A phenylalanine on a short helix of the target lies beside a strip of other nonpolar side chains, with acidic residues around the edges. The target is a helix-turn-helix transcriptional regulator from Paenibacillus, and the binder is a helical miniprotein of 64 residues. Every structure and outcome here is a computed prediction, and none has been measured.

Target: MGVIELSEFIKLVGSNIRELRKAKGFTQAELGEKMQISQSYIGEIERGQVNVSLETLEKVTLALELSLFDLFNFKDIDIDENQYEKETLIEVHKQLLSERNLNEIKMFHQIIKNIIKMVDHDI

Starting binder: MSERARRILRKMRFLYRPLREMPDVEPEEAERLLRAFLRNKVAKGEISEEEAEEALEIFEAALQ

Here is the predicted structure of the unmutated complex.
């Protein structure tokens, strides 16, 4: 699980809102009343079905008397830092290679294949 | 760097991209939010000021 898409991030935030709302003792209807929005819309936020703005999230924290960072405190998330770094480096390499001509790309391709063979044998 | 500081740094890296991609967040605002996150952790005593400065330096270097 390397880079997280915004849609998946929104689902994680929504799940955390639901947990924090319950911990504060509010129903969806009560939270909606405090925010002046429908209970149905609160449910959509909690299920990650709305592409919420930061402003909306700030209103949620105000209504629940929490900080914005309480919403982002995802319990038991195993963030794979190595996978994130790997994907970032691959993207950088893609950009570097896109500036090269075909003959250069062929040369780099062969060099990389040989390096991979060496790495595989050293392991 | 302490395990707590490493976890906080990983969370900052995890949050940076989705925060920057939110419809009403400009890139500088995402960075300011994460700096505020660090200050909050220092204020709560979860990390020291020195650990927060180290994490911030590492985070900012990764943005370059």

That phenylalanine is target F69, and A36 and F37 of the binder's second helix rest against it. The binder's first helix lays F14, L15, P18 and L19 across target I4, F9, F72 and F74, while the connecting loop covers target L54. Substitutions are always in the binder, and each variant is made from and compared with the incumbent, the best design so far.

D24E with A36H ranks lower. In the incumbent, loop residue D24 hydrogen-bonds to the backbone of target L54 and E55, close to the negative charge of E55, and A36 touches target F69. The variant has no reliable placement. A longer acid may fit the loop poorly, or histidine may sit badly against the ring.

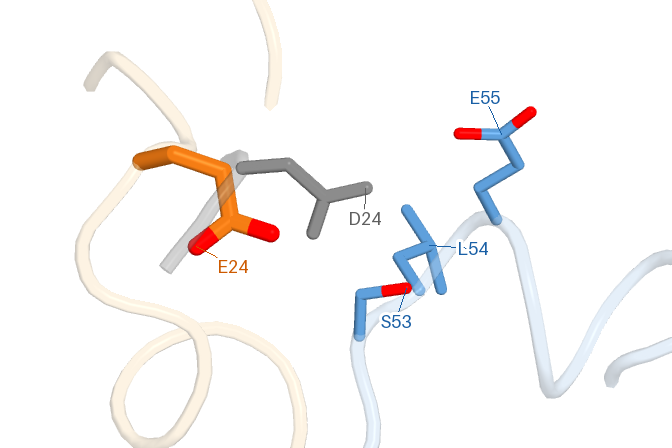
D24E on the incumbent's pose near target S53, L54 and E55, with the old side chain gray, the new one orange and the target's residues blue. Here and below, any dashes link polar atoms that lie close in one sampled model; a bond that most other predictions lack is treated as absent in the text.

R10K with F14V, both in the first helix, leaves predicted binding about level. K10 keeps arginine's contact with target E81, now as a salt bridge, and reaches target I79. The smaller V14 loses target F74 and I77, keeps I4 and I79, and adds V3, while binder P18 picks up target L6. Gains may offset losses, and the incumbent stays.

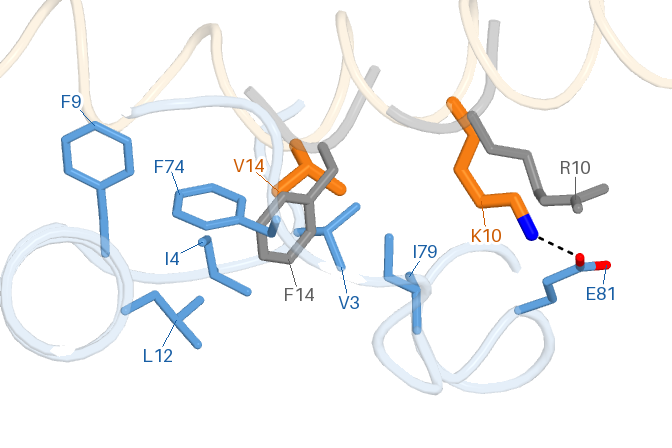
F14V and R10K among target V3, I4, F9, F74, I79 and E81.

L33F with F37V is predicted to impair binding. In the second helix, L33 lies against target L54 and F37 against target F69, but the variant finds no dependable pose. Both positions remain nonpolar, which suggests that shape matters along this helix.

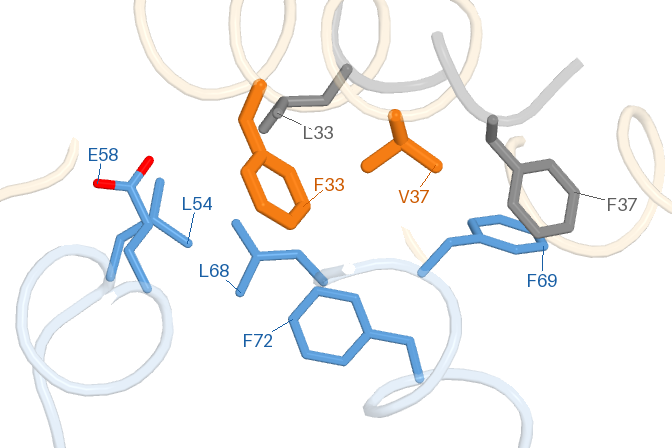
L33F and F37V facing target L54, L68, F69 and F72.

R13F with V25M is expected to hurt. R13, in the first helix, only grazes target Y84, and loop residue V25 touches target L54. The variant's placement is uncertain. Removing a positive charge near an acidic patch could be costly, as could a longer side chain in the loop.

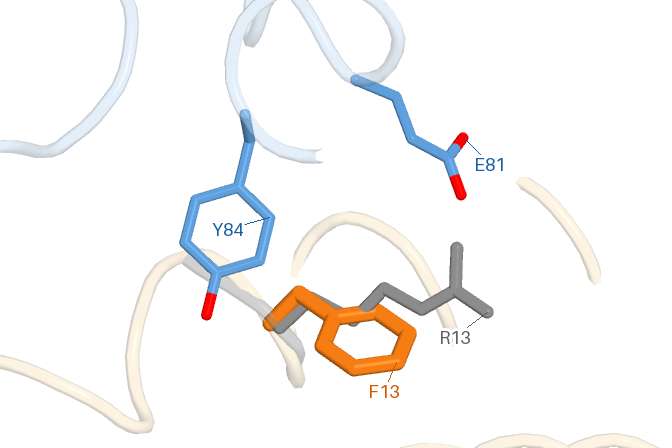
R13F on the incumbent's pose, beside target E81 and Y84.

With P18Y and F37L, predicted binding is much weaker. The compact P18 nestles against target I4 and F9, where tyrosine may not fit, and leucine takes away the ring that meets target F69. No trustworthy complex emerges to tell these explanations apart.

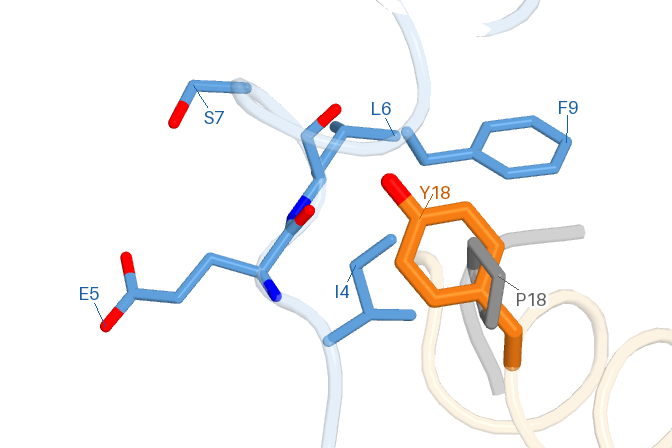
P18Y on the incumbent's pose, near target I4, L6 and F9.

M22L with L33A ranks far lower. Loop residue M22 spreads over target S53, L54 and L57, and L33 meets L54 from the second helix. The variant does not dock convincingly, perhaps because shortening both side chains uncovers the same target leucine.

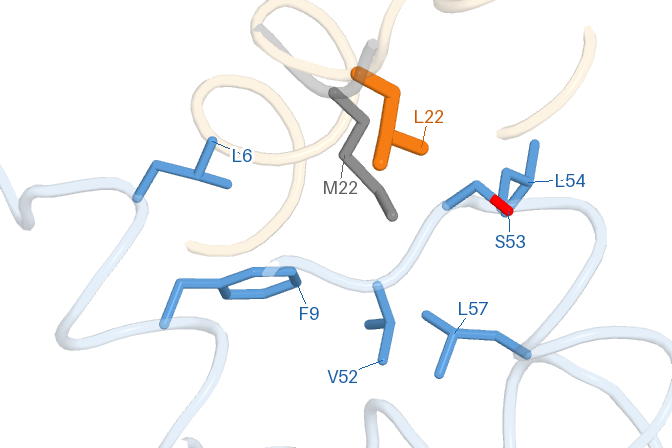
M22L on the incumbent's pose, with target S53, L54 and L57.

M22V with L33Y is expected to reduce affinity sharply. Again the contacts around target L54 give way to an unresolved pose. Valine branches close to the backbone and lacks methionine's flexible reach, while tyrosine is bulkier and more polar than leucine. Either could spoil the fit.

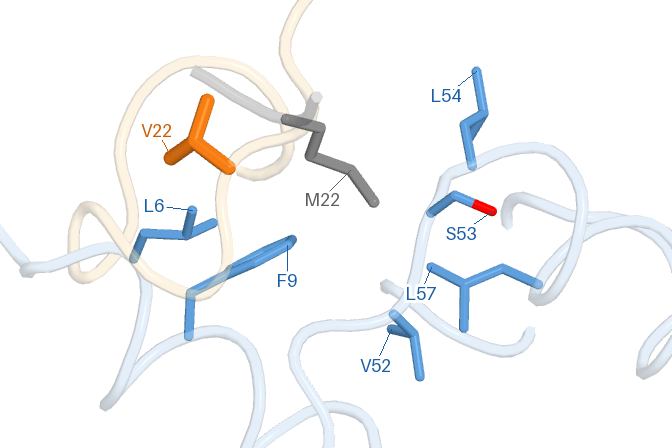
M22V on the incumbent's pose, with target S53, L54 and L57.

R13S with L33E is predicted to impair binding severely. Serine gives up the charge and reach of the arginine near target Y84. Glutamate puts a charge where leucine met target L54, and burying an unpaired charge is usually expensive. That is a plausible cause, though the variant has no firm pose to confirm it.

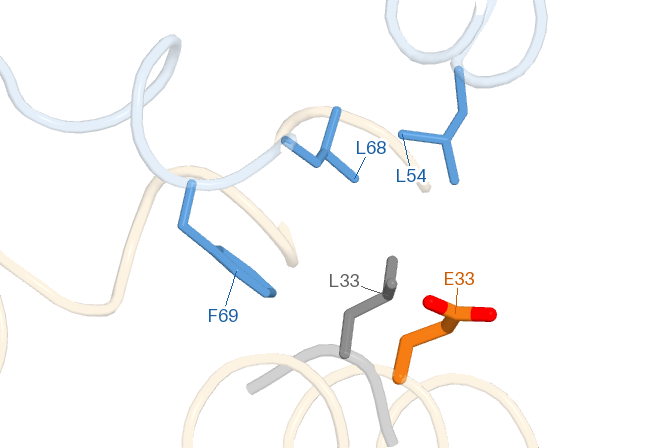
L33E on the incumbent's pose, facing target L54, L68 and F69.

For L15H with E21R, predicted binding is far weaker, and the binder's position becomes indeterminate. L15 sits among target F9, F72 and F74, whereas E21, at the end of the first helix, only brushes target L6. A polar histidine in that aromatic pocket is the likelier problem.

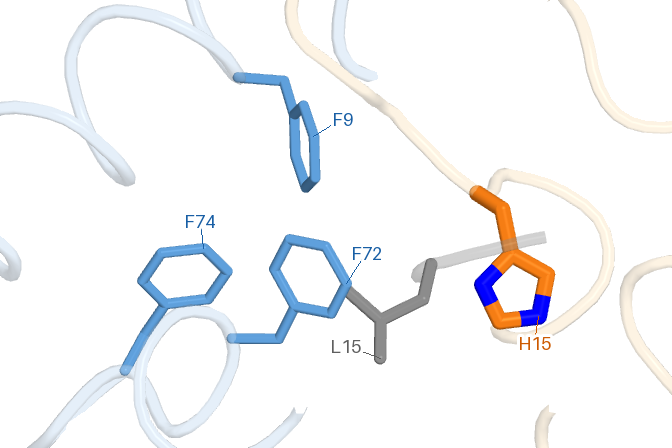
L15H on the incumbent's pose, among target F9, F72 and F74.

E21D with N40W ranks far higher and becomes the incumbent. D21 skims target L6 just as E21 did. In the second helix, N40 had no lasting contact, but W40 lies across target F69, D70 and N73. Binder K11 gains a hydrogen bond to the target F74 backbone, binder K41 gains one to target N73, and binder F14 reaches target L12. The broad indole covering unused surface probably explains the gain, although it is not tested alone.

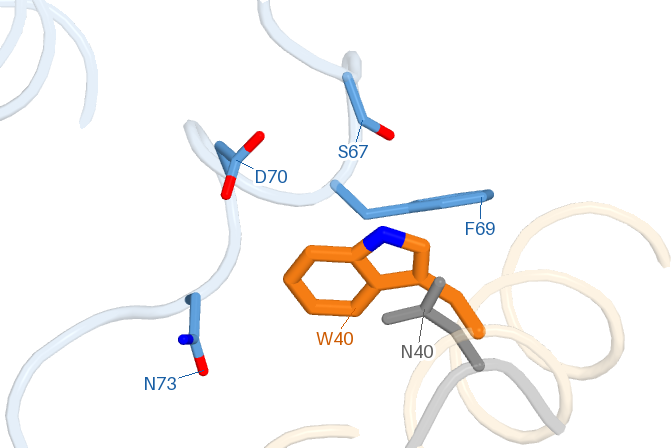
N40W against target S67, F69, D70 and N73.

L33P with K41F is expected to hurt badly. L33 now lightly touches target L54, L68 and F69, and K41 donates a hydrogen bond to target N73. Proline may disrupt the second helix, and phenylalanine cannot make that bond. The variant has no credible pose.

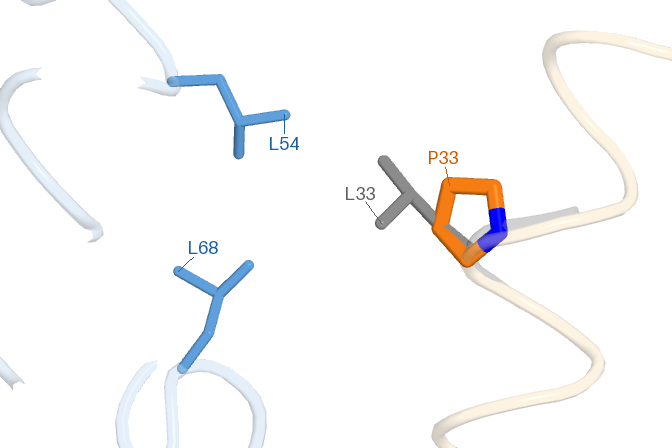
L33P on the incumbent's pose, near target L54 and L68.

D21R with A36E is predicted to improve binding, and both are carried forward. Where D21 hardly reached the target, R21 forms salt bridges with target E5 and E91 and leans on L6. E36 keeps alanine's contact with target F69. Binder R13 now pairs with target E81 and lies against Y84, and binder K11 meets target I77. A long positive side chain appears to suit this acidic rim, which also points to L15H as the earlier liability alongside E21R.

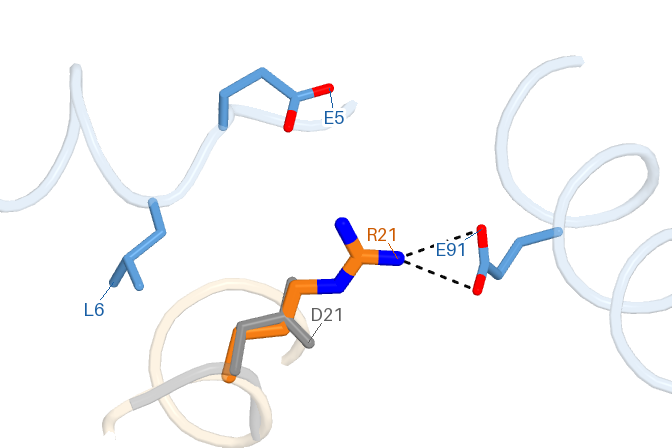
D21R with target E5, L6 and E91, the old binder laid onto the new pose.

D24G with A62S makes no clear difference to the ranking, so neither is kept. Glycine loses all of aspartate's contacts, including the backbone hydrogen bonds, but also removes a negative charge beside target E55. Those effects may cancel. Binder P23 gains target N51, and position 62, in the third helix, stays clear of the target.

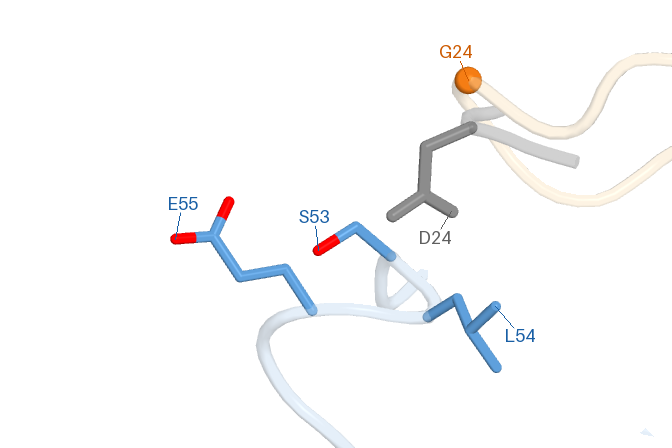
D24G beside target S53, L54 and E55.

K11Q with A62S is expected to enhance affinity, and this variant is the new incumbent. In the first helix, Q11 keeps lysine's hydrogen bond to the target F74 backbone and its contact with I77, but drops the bond to N73. S62 just brushes target T88, and binder F14 gains target F9. These small shifts do not clearly explain the improvement.

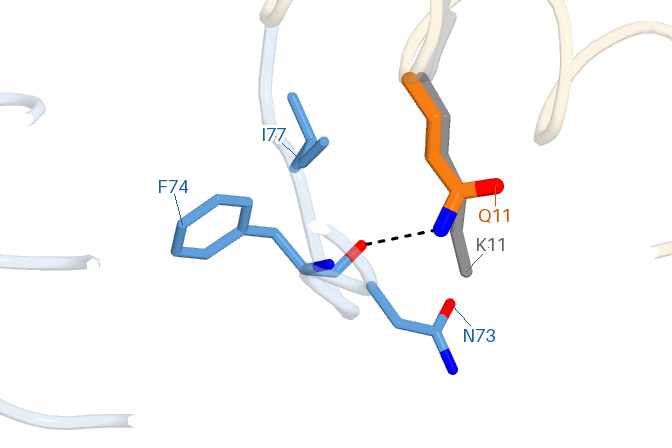
K11Q with target N73, F74 and I77.

With E29L and F37K in the second helix, predicted binding is much weaker. L29 makes fuller contact with target L54 than glutamate did. K37 still touches target F69, and adds hydrogen bonds to target N73 and the F74 backbone and a salt bridge with D76. However, the binder shifts: despite new contacts from R10 and F14, its Q11 loses target F74 and I77, and its R13 leaves target Y84. The new polar bonds seem a poor exchange for the ring and the earlier pose.

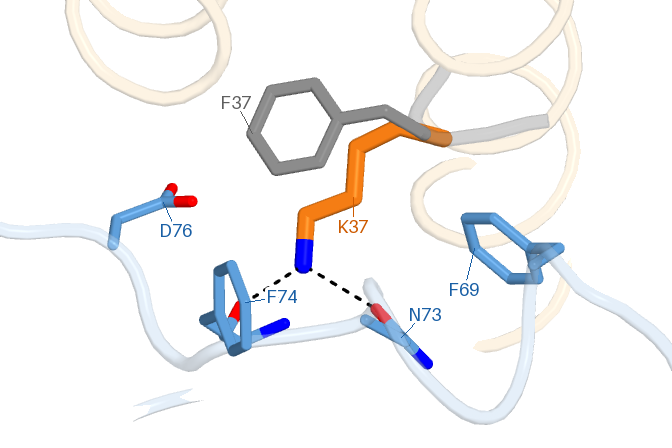
F37K with target F69, N73, F74 and D76, the old binder laid onto the new pose.

R13E with V25I ranks far lower. I25 touches target L54 as valine did, but E13 loses the salt bridge with target E81 and only skims target G2 and Y84. Binder E3 now lies near the like-charged E81, binder Q11 loses its backbone hydrogen bond, and binder F14 loses target F9. Reversing a charge beside an acidic patch is the likelier cause.

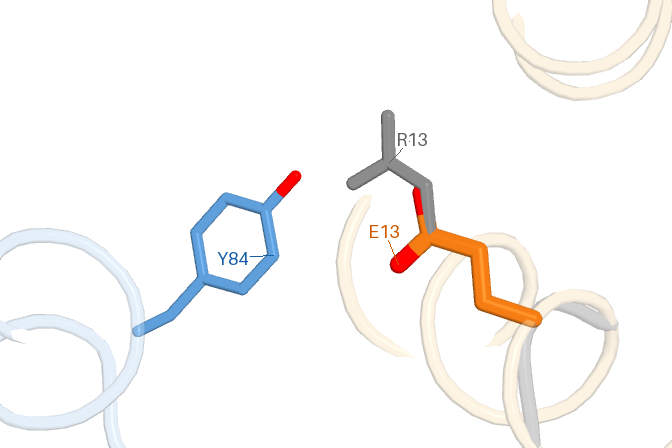
R13E near target Y84, the old binder laid onto the new pose.

P18G with L34V leaves predicted binding essentially unchanged, and the incumbent stands. G18 only grazes target L6 and F9, where proline rested on I4 and F9, and position 34 has no stable target contact either way. Binder Q11 loses target F74 and I77, and binder F14 trades target I4 for L12. A new salt bridge from binder R10 to target E81 may compensate.

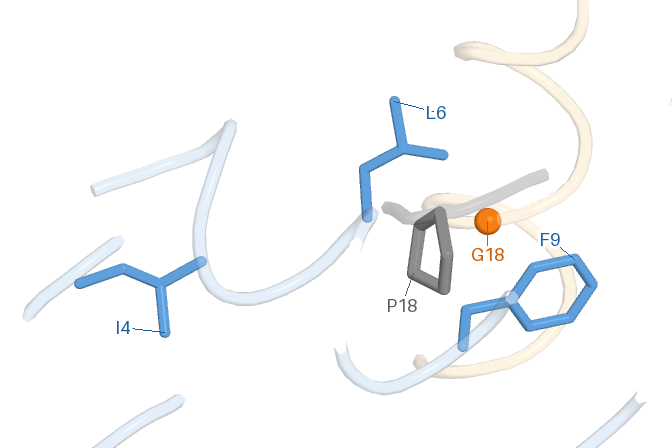
P18G near target I4, L6 and F9.

The best design is the incumbent reached with K11Q and A62S. It also carries E21R, A36E and N40W relative to the start, ranks far higher than the start, and has a confidently predicted interface.

Best design: MSERARRILRQMRFLYRPLRRMPDVEPEEAERLLREFLRWKVAKGEISEEEAEEALEIFEASLQ

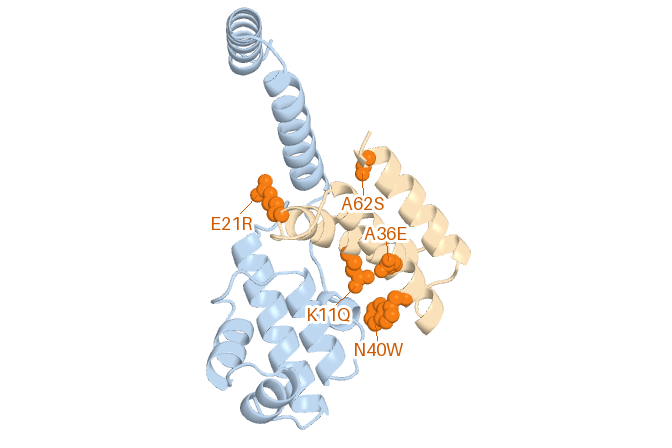
The whole final complex, with the target pale blue, the binder pale orange and the side chains that differ from the start as orange spheres.

The predictions favor a continuous nonpolar face on the binder, although the paired substitutions make each position's role an inference. L15 and L19 cover the target's F9, F72 and F74 cluster, with F14 alongside. M22, V25 and L33 surround target L54. Aromatic side chains suit binder positions 37 and 40 around target F69, and W40 accompanies the largest predicted gain.

At the edges, the predictions favor arginine at binder position 13 for target E81 and Y84, and at 21 for target E5 and the nearby E91. Glutamine at 11 and lysine at 41 supply hydrogen bonds to the target F74 backbone and N73, respectively. There appears to be room for valine at binder position 14, glycine at 18 or 24, and glutamate at 36.

The predictions argue against polar or charged side chains at binder positions 15, 33 and 37, an acid at 13, a bulky ring at 18 and branched replacements for M22. Every variant that replaces L33 or F37 ranks lower, even one that adds hydrogen bonds and a salt bridge.